The surface this nanobody covers is made of helices and neighbouring strands of an Arm DNA-binding domain-containing protein from Bacteroidales. It mixes aliphatic and aromatic side chains with charged and polar ones.

Target sequence: MATIKVKFRASSVEMKEGSLYYQVIHNRLARQVHTGYKLFPSEWDAGISEIVMDSGTEGGRRNYLLSVKTALAENLSRLRSIIAQQGCF

Starting nanobody: QVQLQESGGGLVQPGGSLRLSCAASGRTLSTNNASWFRQAPGKEREFVAVALAESGKTFYADSVQGRFTVSRDDAKNTVYLQMNSLKPEDTAVYYCAILVIRGIGGIRLYWGQGTQVTVSS

The two are predicted to dock like this:
């Protein structure tokens, strides 16, 4: 059984963007794969593992956040199909 | 192993155009998303554009929307960034990145070495 989650790791530097990564747990082995995408902590809701856009998010930043959200969704869909084909739940 | 090689950078006047290329080794592009990022001196690496493999959708940072176009040629295993109406603010090292998914254990983000773009008179 494999588990795929999107995780956020905040920067140790206050007010600096943190990193988004995939966490893949398979056969009790955990692996982290960075996405290259960065977010401010206010743009991530750890409770639901989702990107947050509020009314204060500016147009260019909003476009970026939407692109990240869409890319993550496509990658997760592909990963979950691979897991389903291998019978790993 | 995936190798990425950017090219097409250089010095250009404001208002000019450049086309960046990122050649990927193997047949990795047709099934994987490709992105462009850039890093200006003293600044963090920032997103520029992405070309999604499955949906074919493209997205851009607001600062480049309408001026830059990302495209892919899967037969040549190459992604392009057409940059028009260049501004001094576009001066940066441009990186391509491909997230390769081959299976549960085969997920990896690859980066190129970067190509310098300088916009100045």
């Amino acid at each position: 059984m494999a588990t795929i989650k999107v995780k956020f790791r905040a920067s140790s530097v206050e007010m600096k963007e943190g990193s988004l990564y995939y966490q893949v747990i398979h056969n009790r082995l955990a692996r982290q794969v960075h996405t290259g995408y960065k977010l401010f902590p206010s743009e991530w809701d750890a409770g639901i593992s989702e990107i947050v856009m509020d009314s204060g998010t500016e147009g260019g930043r909003r476009n970026y956040l939407l692109s990240v959200k869409t890319a993550l969704a496509e990658n997760l869909s592909r990963l979950r199909s691979i897991i389903a084909q291998q019978g790993c739940f | 192993q995936v190798q990425l090689q950017e090219s097409g950078g250089g010095l250009v006047q404001p208002g000019g155009s450049l086309r960046l290329s990122c050649a990927a080794s193997g047949r990795t592009l047709s099934t994987n998303n490709a992105s462009w990022f850039r890093q200006a001196p003293g600044k963090e690496r920032e997103f520029v554009a992405v070309a999604l493999a499955e949906s074919g959708k493209t997205f851009y940072a607001d600062s480049v929307q309408g001026r830059f176009t990302v495209s892919r040629d899967d037969a040549k295993n190459t992604v392009y960034l057409q940059m028009n109406s260049l501004k001094p603010e576009d001066t940066a090292v441009y990186y391509c990145a491909i997230l390769v998914i081959r299976g549960i254990g085969g997920i990896r983000l690859y980066w190129g070495q970067g190509t310098q773009v300088t916009v100045s008179s």

All structures here are models, and every verdict on binding comes from calculation, not experiment. Numbering runs sequentially along each chain, without an antibody scheme. Mutations are always in the binder, and each variant is built on and compared with the current lead, initially the starting nanobody.

Serine in place of Asn33, alanine in place of Leu99 and leucine in place of Ile107 are predicted to weaken binding greatly. In the lead, Asn33 hydrogen-bonds to target Asn75, while the other two, in CDR3, lie against target residues including Tyr22, Val33 and Leu79. The variant has no reliable pose, so the damage cannot be traced.

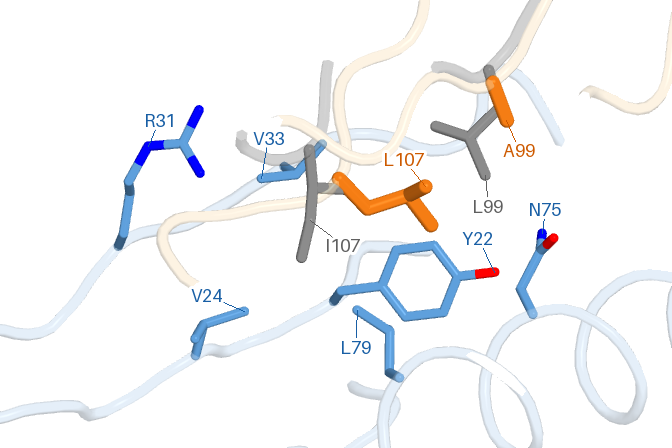
Leucine at 107 and alanine at 99, laid onto the earlier pose near target Tyr22, Val33 and Leu79, with old side chains gray, new ones orange and target residues blue. The close-ups each come from a single predicted structure, whose polar contacts are dashed; the discussion ignores those that don't recur across predictions.

With aspartate in place of Ser35 in CDR1, predicted binding is improved. Serine only grazes target Tyr37, whereas aspartate rests against it and forms a hydrogen bond, probably helped by its longer reach and charged acceptor group. This variant becomes the current lead.

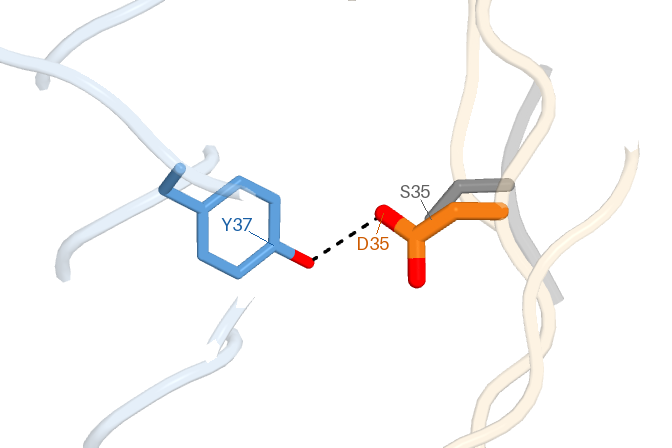
Aspartate in place of Ser35, with target Tyr37.

Aspartate in place of Asn32, with valine in place of both Phe59 and Leu99, sharply reduces predicted binding. The original residues meet target Arg78, Ser67 and Tyr22, respectively. Shorter valines may leave gaps, but without a dependable pose that remains conjecture.

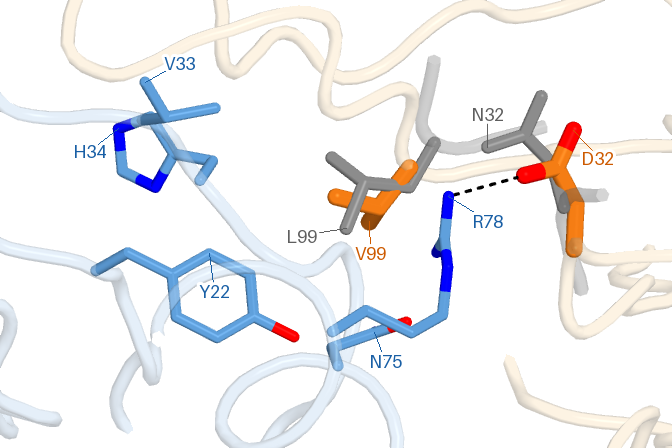
Valine at 99 and aspartate at 32, with target Tyr22, Asn75 and Arg78.

Leucine in place of Phe59 and proline in place of Gly105 leave predicted binding essentially unchanged. Leucine covers target Ser67 and Thr70 as phenylalanine does, suggesting that an aromatic ring is unnecessary, while proline only brushes target His26 and Arg31. Neither is kept here.

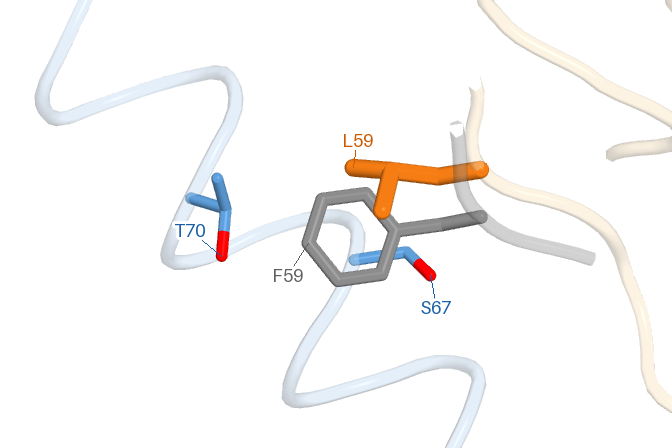
Leucine in place of Phe59, with target Ser67 and Thr70.

Predicted binding also holds level with proline in place of Gly105 and asparagine in place of Arg108. These marginal CDR3 positions now hydrogen-bond to target Arg31, proline through its backbone. New bonds evidently need not yield a net gain, and the lead stands.

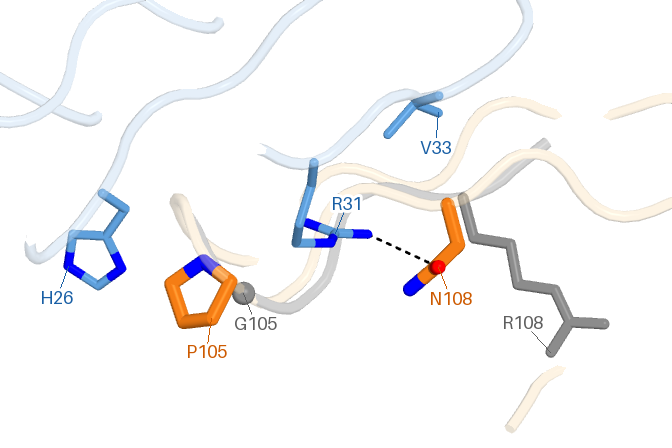
Proline at 105 and asparagine at 108, with target His26, Arg31 and Val33.

Tyrosine in place of Ile104, isoleucine in place of Gly105 and aspartate in place of Ile107 are predicted to weaken binding severely. Asp107 forms a salt bridge with target Arg31 but gives up the packing against target Val24, Val33 and Leu79. Tyr104 shifts from target His26 and Ile83 to Cys88 and Phe89. The ion pair probably cannot repay the lost nonpolar fit.

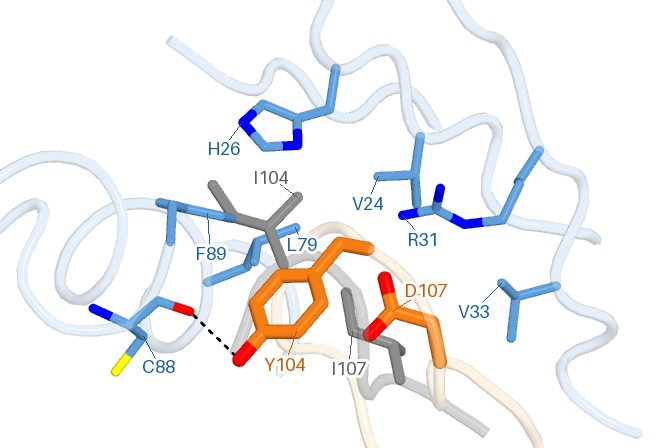
Tyrosine at 104 and aspartate at 107, with target Arg31, Val33, Leu79 and Phe89.

Tyrosine in place of Asn32, on its own, reduces predicted binding. The CDR1 amide hydrogen-bonds to target Arg78, which the bulkier ring scarcely reaches. A compact acceptor appears to suit this spot.

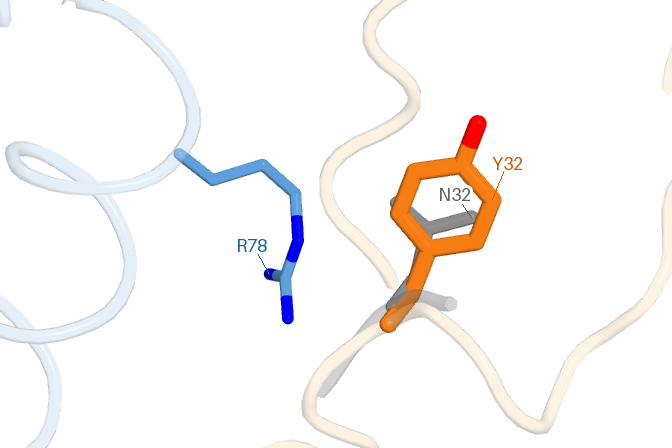
Tyrosine in place of Asn32, with target Arg78.

Arginine in place of Glu54 and leucine in place of Phe59, both in CDR2, are predicted to strengthen binding. Glu54 sits close to the like charge of target Glu74; arginine removes that pairing and hydrogen-bonds to target Ser77 and, through a backbone contact, Glu74. Leu59 preserves the earlier packing. Charge relief is the likelier cause, though it is not tested alone. Both mutations enter the lead.

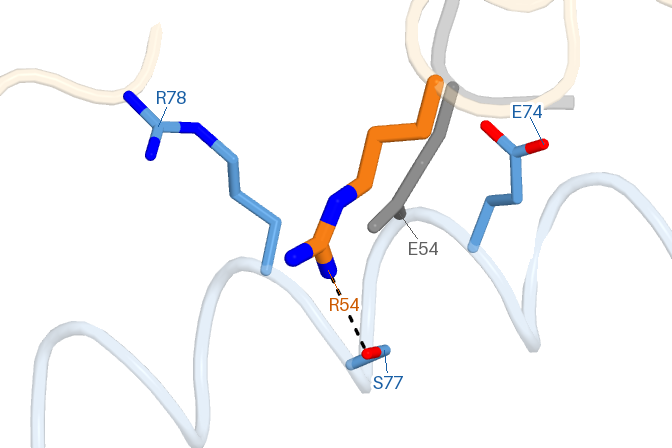
Arginine in place of Glu54, with target Glu74, Ser77 and Arg78.

Proline in place of Gly105, aspartate in place of Gly106 and asparagine in place of Arg108 improve predicted binding, and all are carried forward. Pro105 and Asn108 again hydrogen-bond to target Arg31, while Asp106 finds no lasting partner. Replacing glycines may steady the loop, but the contacts do not explain why this set helps when the earlier pair, on a different lead, does not.

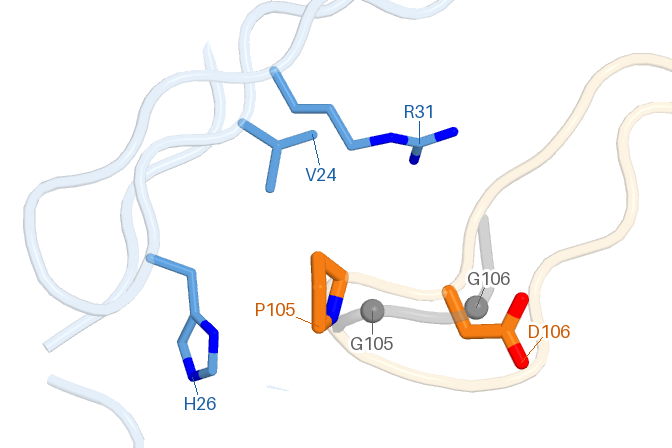
Proline at 105 and aspartate at 106, with target Val24, His26 and Arg31.

Predicted binding is improved by isoleucine in place of Thr28, arginine in place of Gly56 and asparagine in place of Gly103. The first two make no persistent target contact, and Asn103 only skims target Ile82 and Gln86, so direct contacts offer little explanation. The variant becomes the current lead.

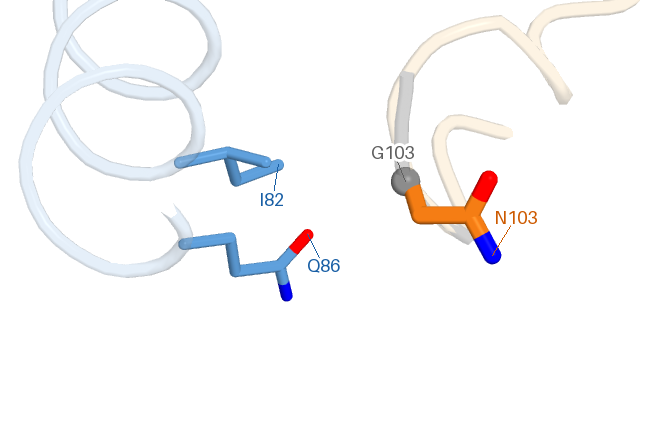
Asparagine in place of Gly103, with target Ile82 and Gln86.

Alanine in place of Asn32, methionine in place of Ile104 and valine in place of Ile107 bring a large drop in predicted binding. Met104 reaches further across the target and Val107 retains its partners, but Ala32 cannot keep the hydrogen bond to target Arg78. Binder Ile101 also loses its backbone bond there, pointing to that arginine as a likely source of the loss.

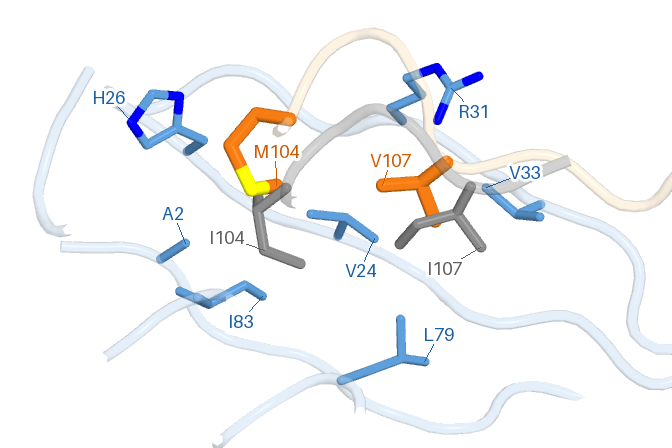
Methionine at 104 and valine at 107, with target His26, Val33, Leu79 and Ile83.

Isoleucine in place of Leu52 and arginine in place of Leu109 are predicted to weaken binding. Ile52 still covers target Ala71 and Glu74, and Arg109 exchanges packing on target His34 for a hydrogen bond to the Thr35 backbone. Losses elsewhere may outweigh this: binder Ser55 drops a bond to target Glu74, and binder Ile104 leaves target Ile83.

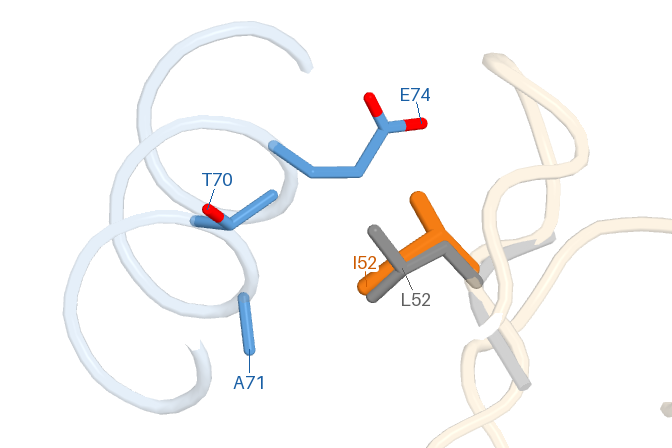
Isoleucine in place of Leu52, with target Thr70, Ala71 and Glu74.

With serine in place of Thr31 and phenylalanine in place of Ile101, predicted binding is reduced. Ser31 adds a hydrogen bond to target Arg78, and Phe101 extends to target Ile82 but forfeits the backbone bond to Arg78. The ring may be displacing the CDR3 main chain.

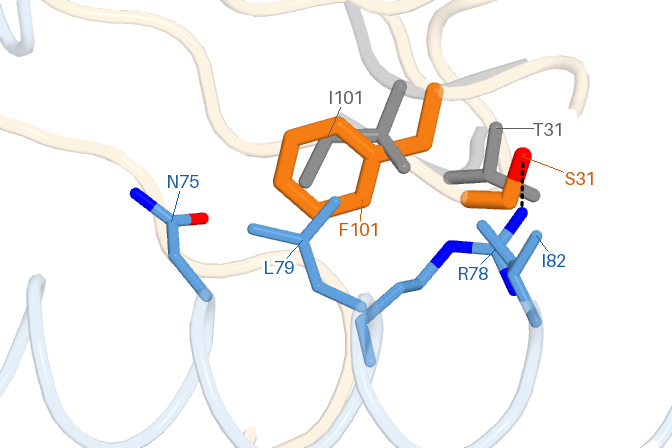
Phenylalanine at 101 and serine at 31, with target Asn75, Arg78, Leu79 and Ile82.

Proline in place of Leu59 and phenylalanine in place of Leu109 are predicted to weaken binding markedly. Phe109 adds contact with target Thr35, but Pro59 loses target Thr70, and binder Arg54 and Ser55 shed hydrogen bonds to the same helix. Proline plausibly distorts the strand supporting CDR2.

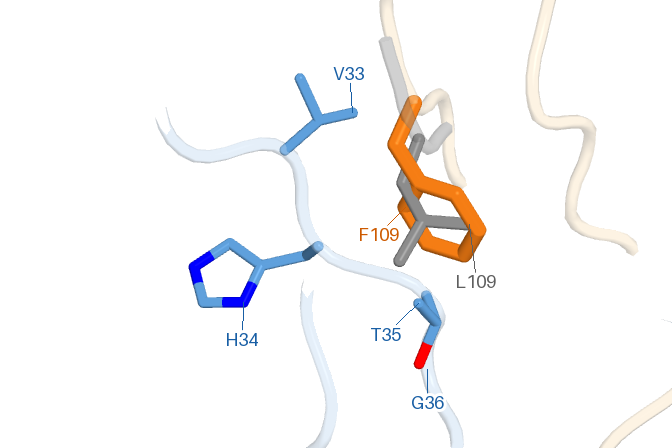
Phenylalanine in place of Leu109, with target His34 and Thr35.

Leucine in place of each of Thr31, Ser55 and Ile104 lowers predicted binding. Leu31 keeps the backbone bond to target Arg78, and Leu104 still meets target His26 and Ile83. Leu55, however, puts hydrocarbon against target Glu74 where a hydroxyl had bonded, probably a poor exchange beside a carboxylate.

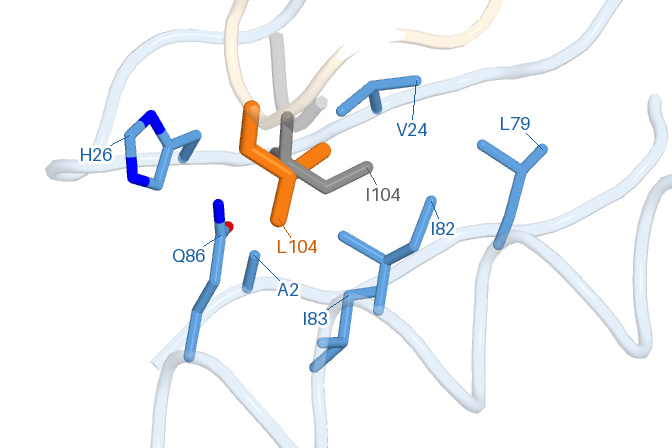
Leucine in place of Ile104, with target His26 and Ile83.

Predicted binding falls steeply with glycine in place of Leu59, histidine in place of Ile107 and arginine in place of Leu109. Glycine has no side chain to cover target Ser67 and Thr70, and His107 loses hold of target Arg31, Val33 and Leu79. Arg109 again bonds to the backbone of target Thr35, seemingly too little compensation.

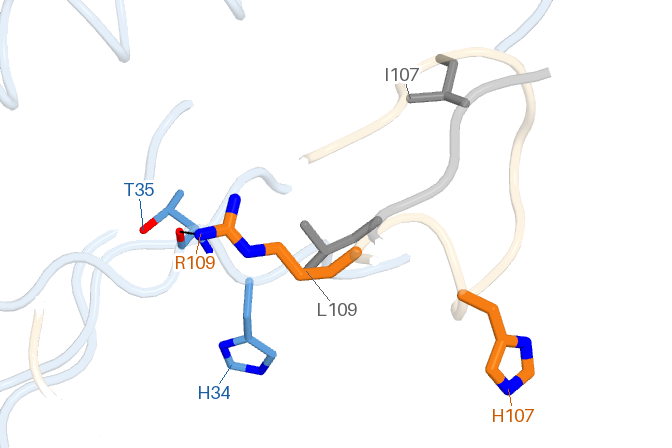
Histidine at 107 and arginine at 109, with target His34 and Thr35 and the old binder laid onto the new pose.

Serine in place of Leu52, proline in place of Leu99 and glutamate in place of Pro105 greatly reduce predicted binding. Ser52 trades packing for a hydrogen bond to target Glu74, Pro99 leaves target Tyr22, and Glu105 loses the backbone bond to target Arg31 without forming a salt bridge. Removing both leucines probably hollows out the interface.

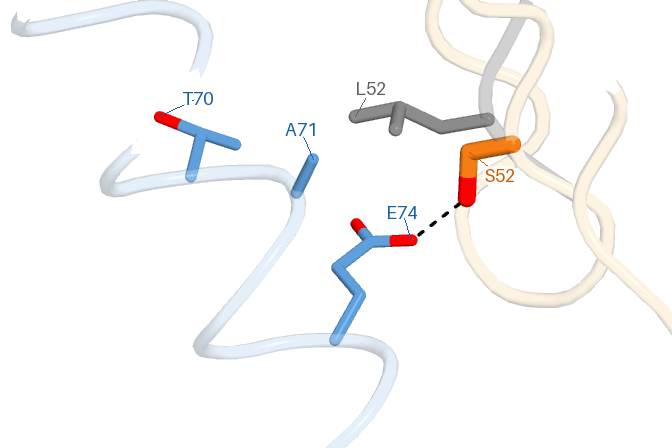
Serine in place of Leu52, with target Thr70, Ala71 and Glu74.

Lysine in place of Asn108 and tyrosine in place of Leu109 are predicted to weaken binding substantially. Lys108 loses an already faint contact with target Arg31 and Val33, while Tyr109 spreads from target His34 onto Thr35. Charge repulsion or crowding is possible, but the contacts hardly account for so large a change.

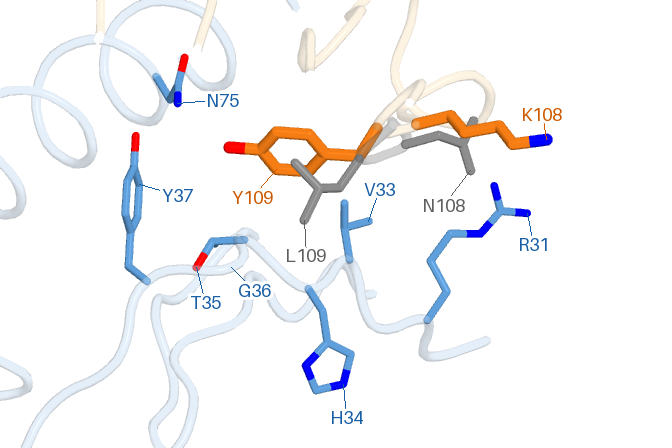
Tyrosine at 109 and lysine at 108, with target Arg31, His34 and Thr35.

The best design is therefore the lead carrying Ile28, Asp35, Arg54, Arg56, Leu59, Asn103, Pro105, Asp106 and Asn108. Its modelled interface is confident, and its predicted binding is much improved over the start.

Final nanobody: QVQLQESGGGLVQPGGSLRLSCAASGRILSTNNADWFRQAPGKEREFVAVALARSRKTLYADSVQGRFTVSRDDAKNTVYLQMNSLKPEDTAVYYCAILVIRNIPDINLYWGQGTQVTVSS

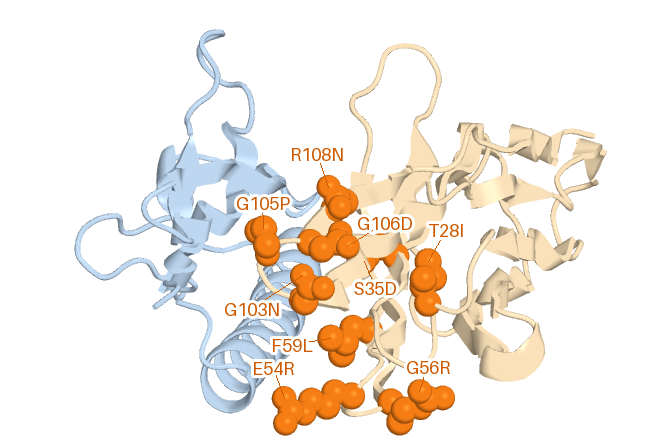
The final complex, with the target pale blue, the binder pale orange and side chains that differ from the start as orange spheres.

The predictions favor a binder with aliphatic side chains at its core: Leu99 against target Tyr22, Ile101 and Ile107 around target Leu79, Ile104 against target His26 and Ile83, and leucines at 52, 59 and 109. Framework Phe37 and Phe47 cover target Tyr37, and framework Glu44 pairs with target Lys16.

Among polar contacts, the best-supported choices, each tested alone, are binder Asp35 for target Tyr37 and binder Asn32 for target Arg78. The models also favor binder Arg54 and Ser55 near target Glu74, and CDR3 backbone bonds to target Arg31 and Arg78. They argue against an acid at binder position 54, polar or much smaller residues in the core, and larger side chains at 101 or 109, although these warnings rest on combined mutations.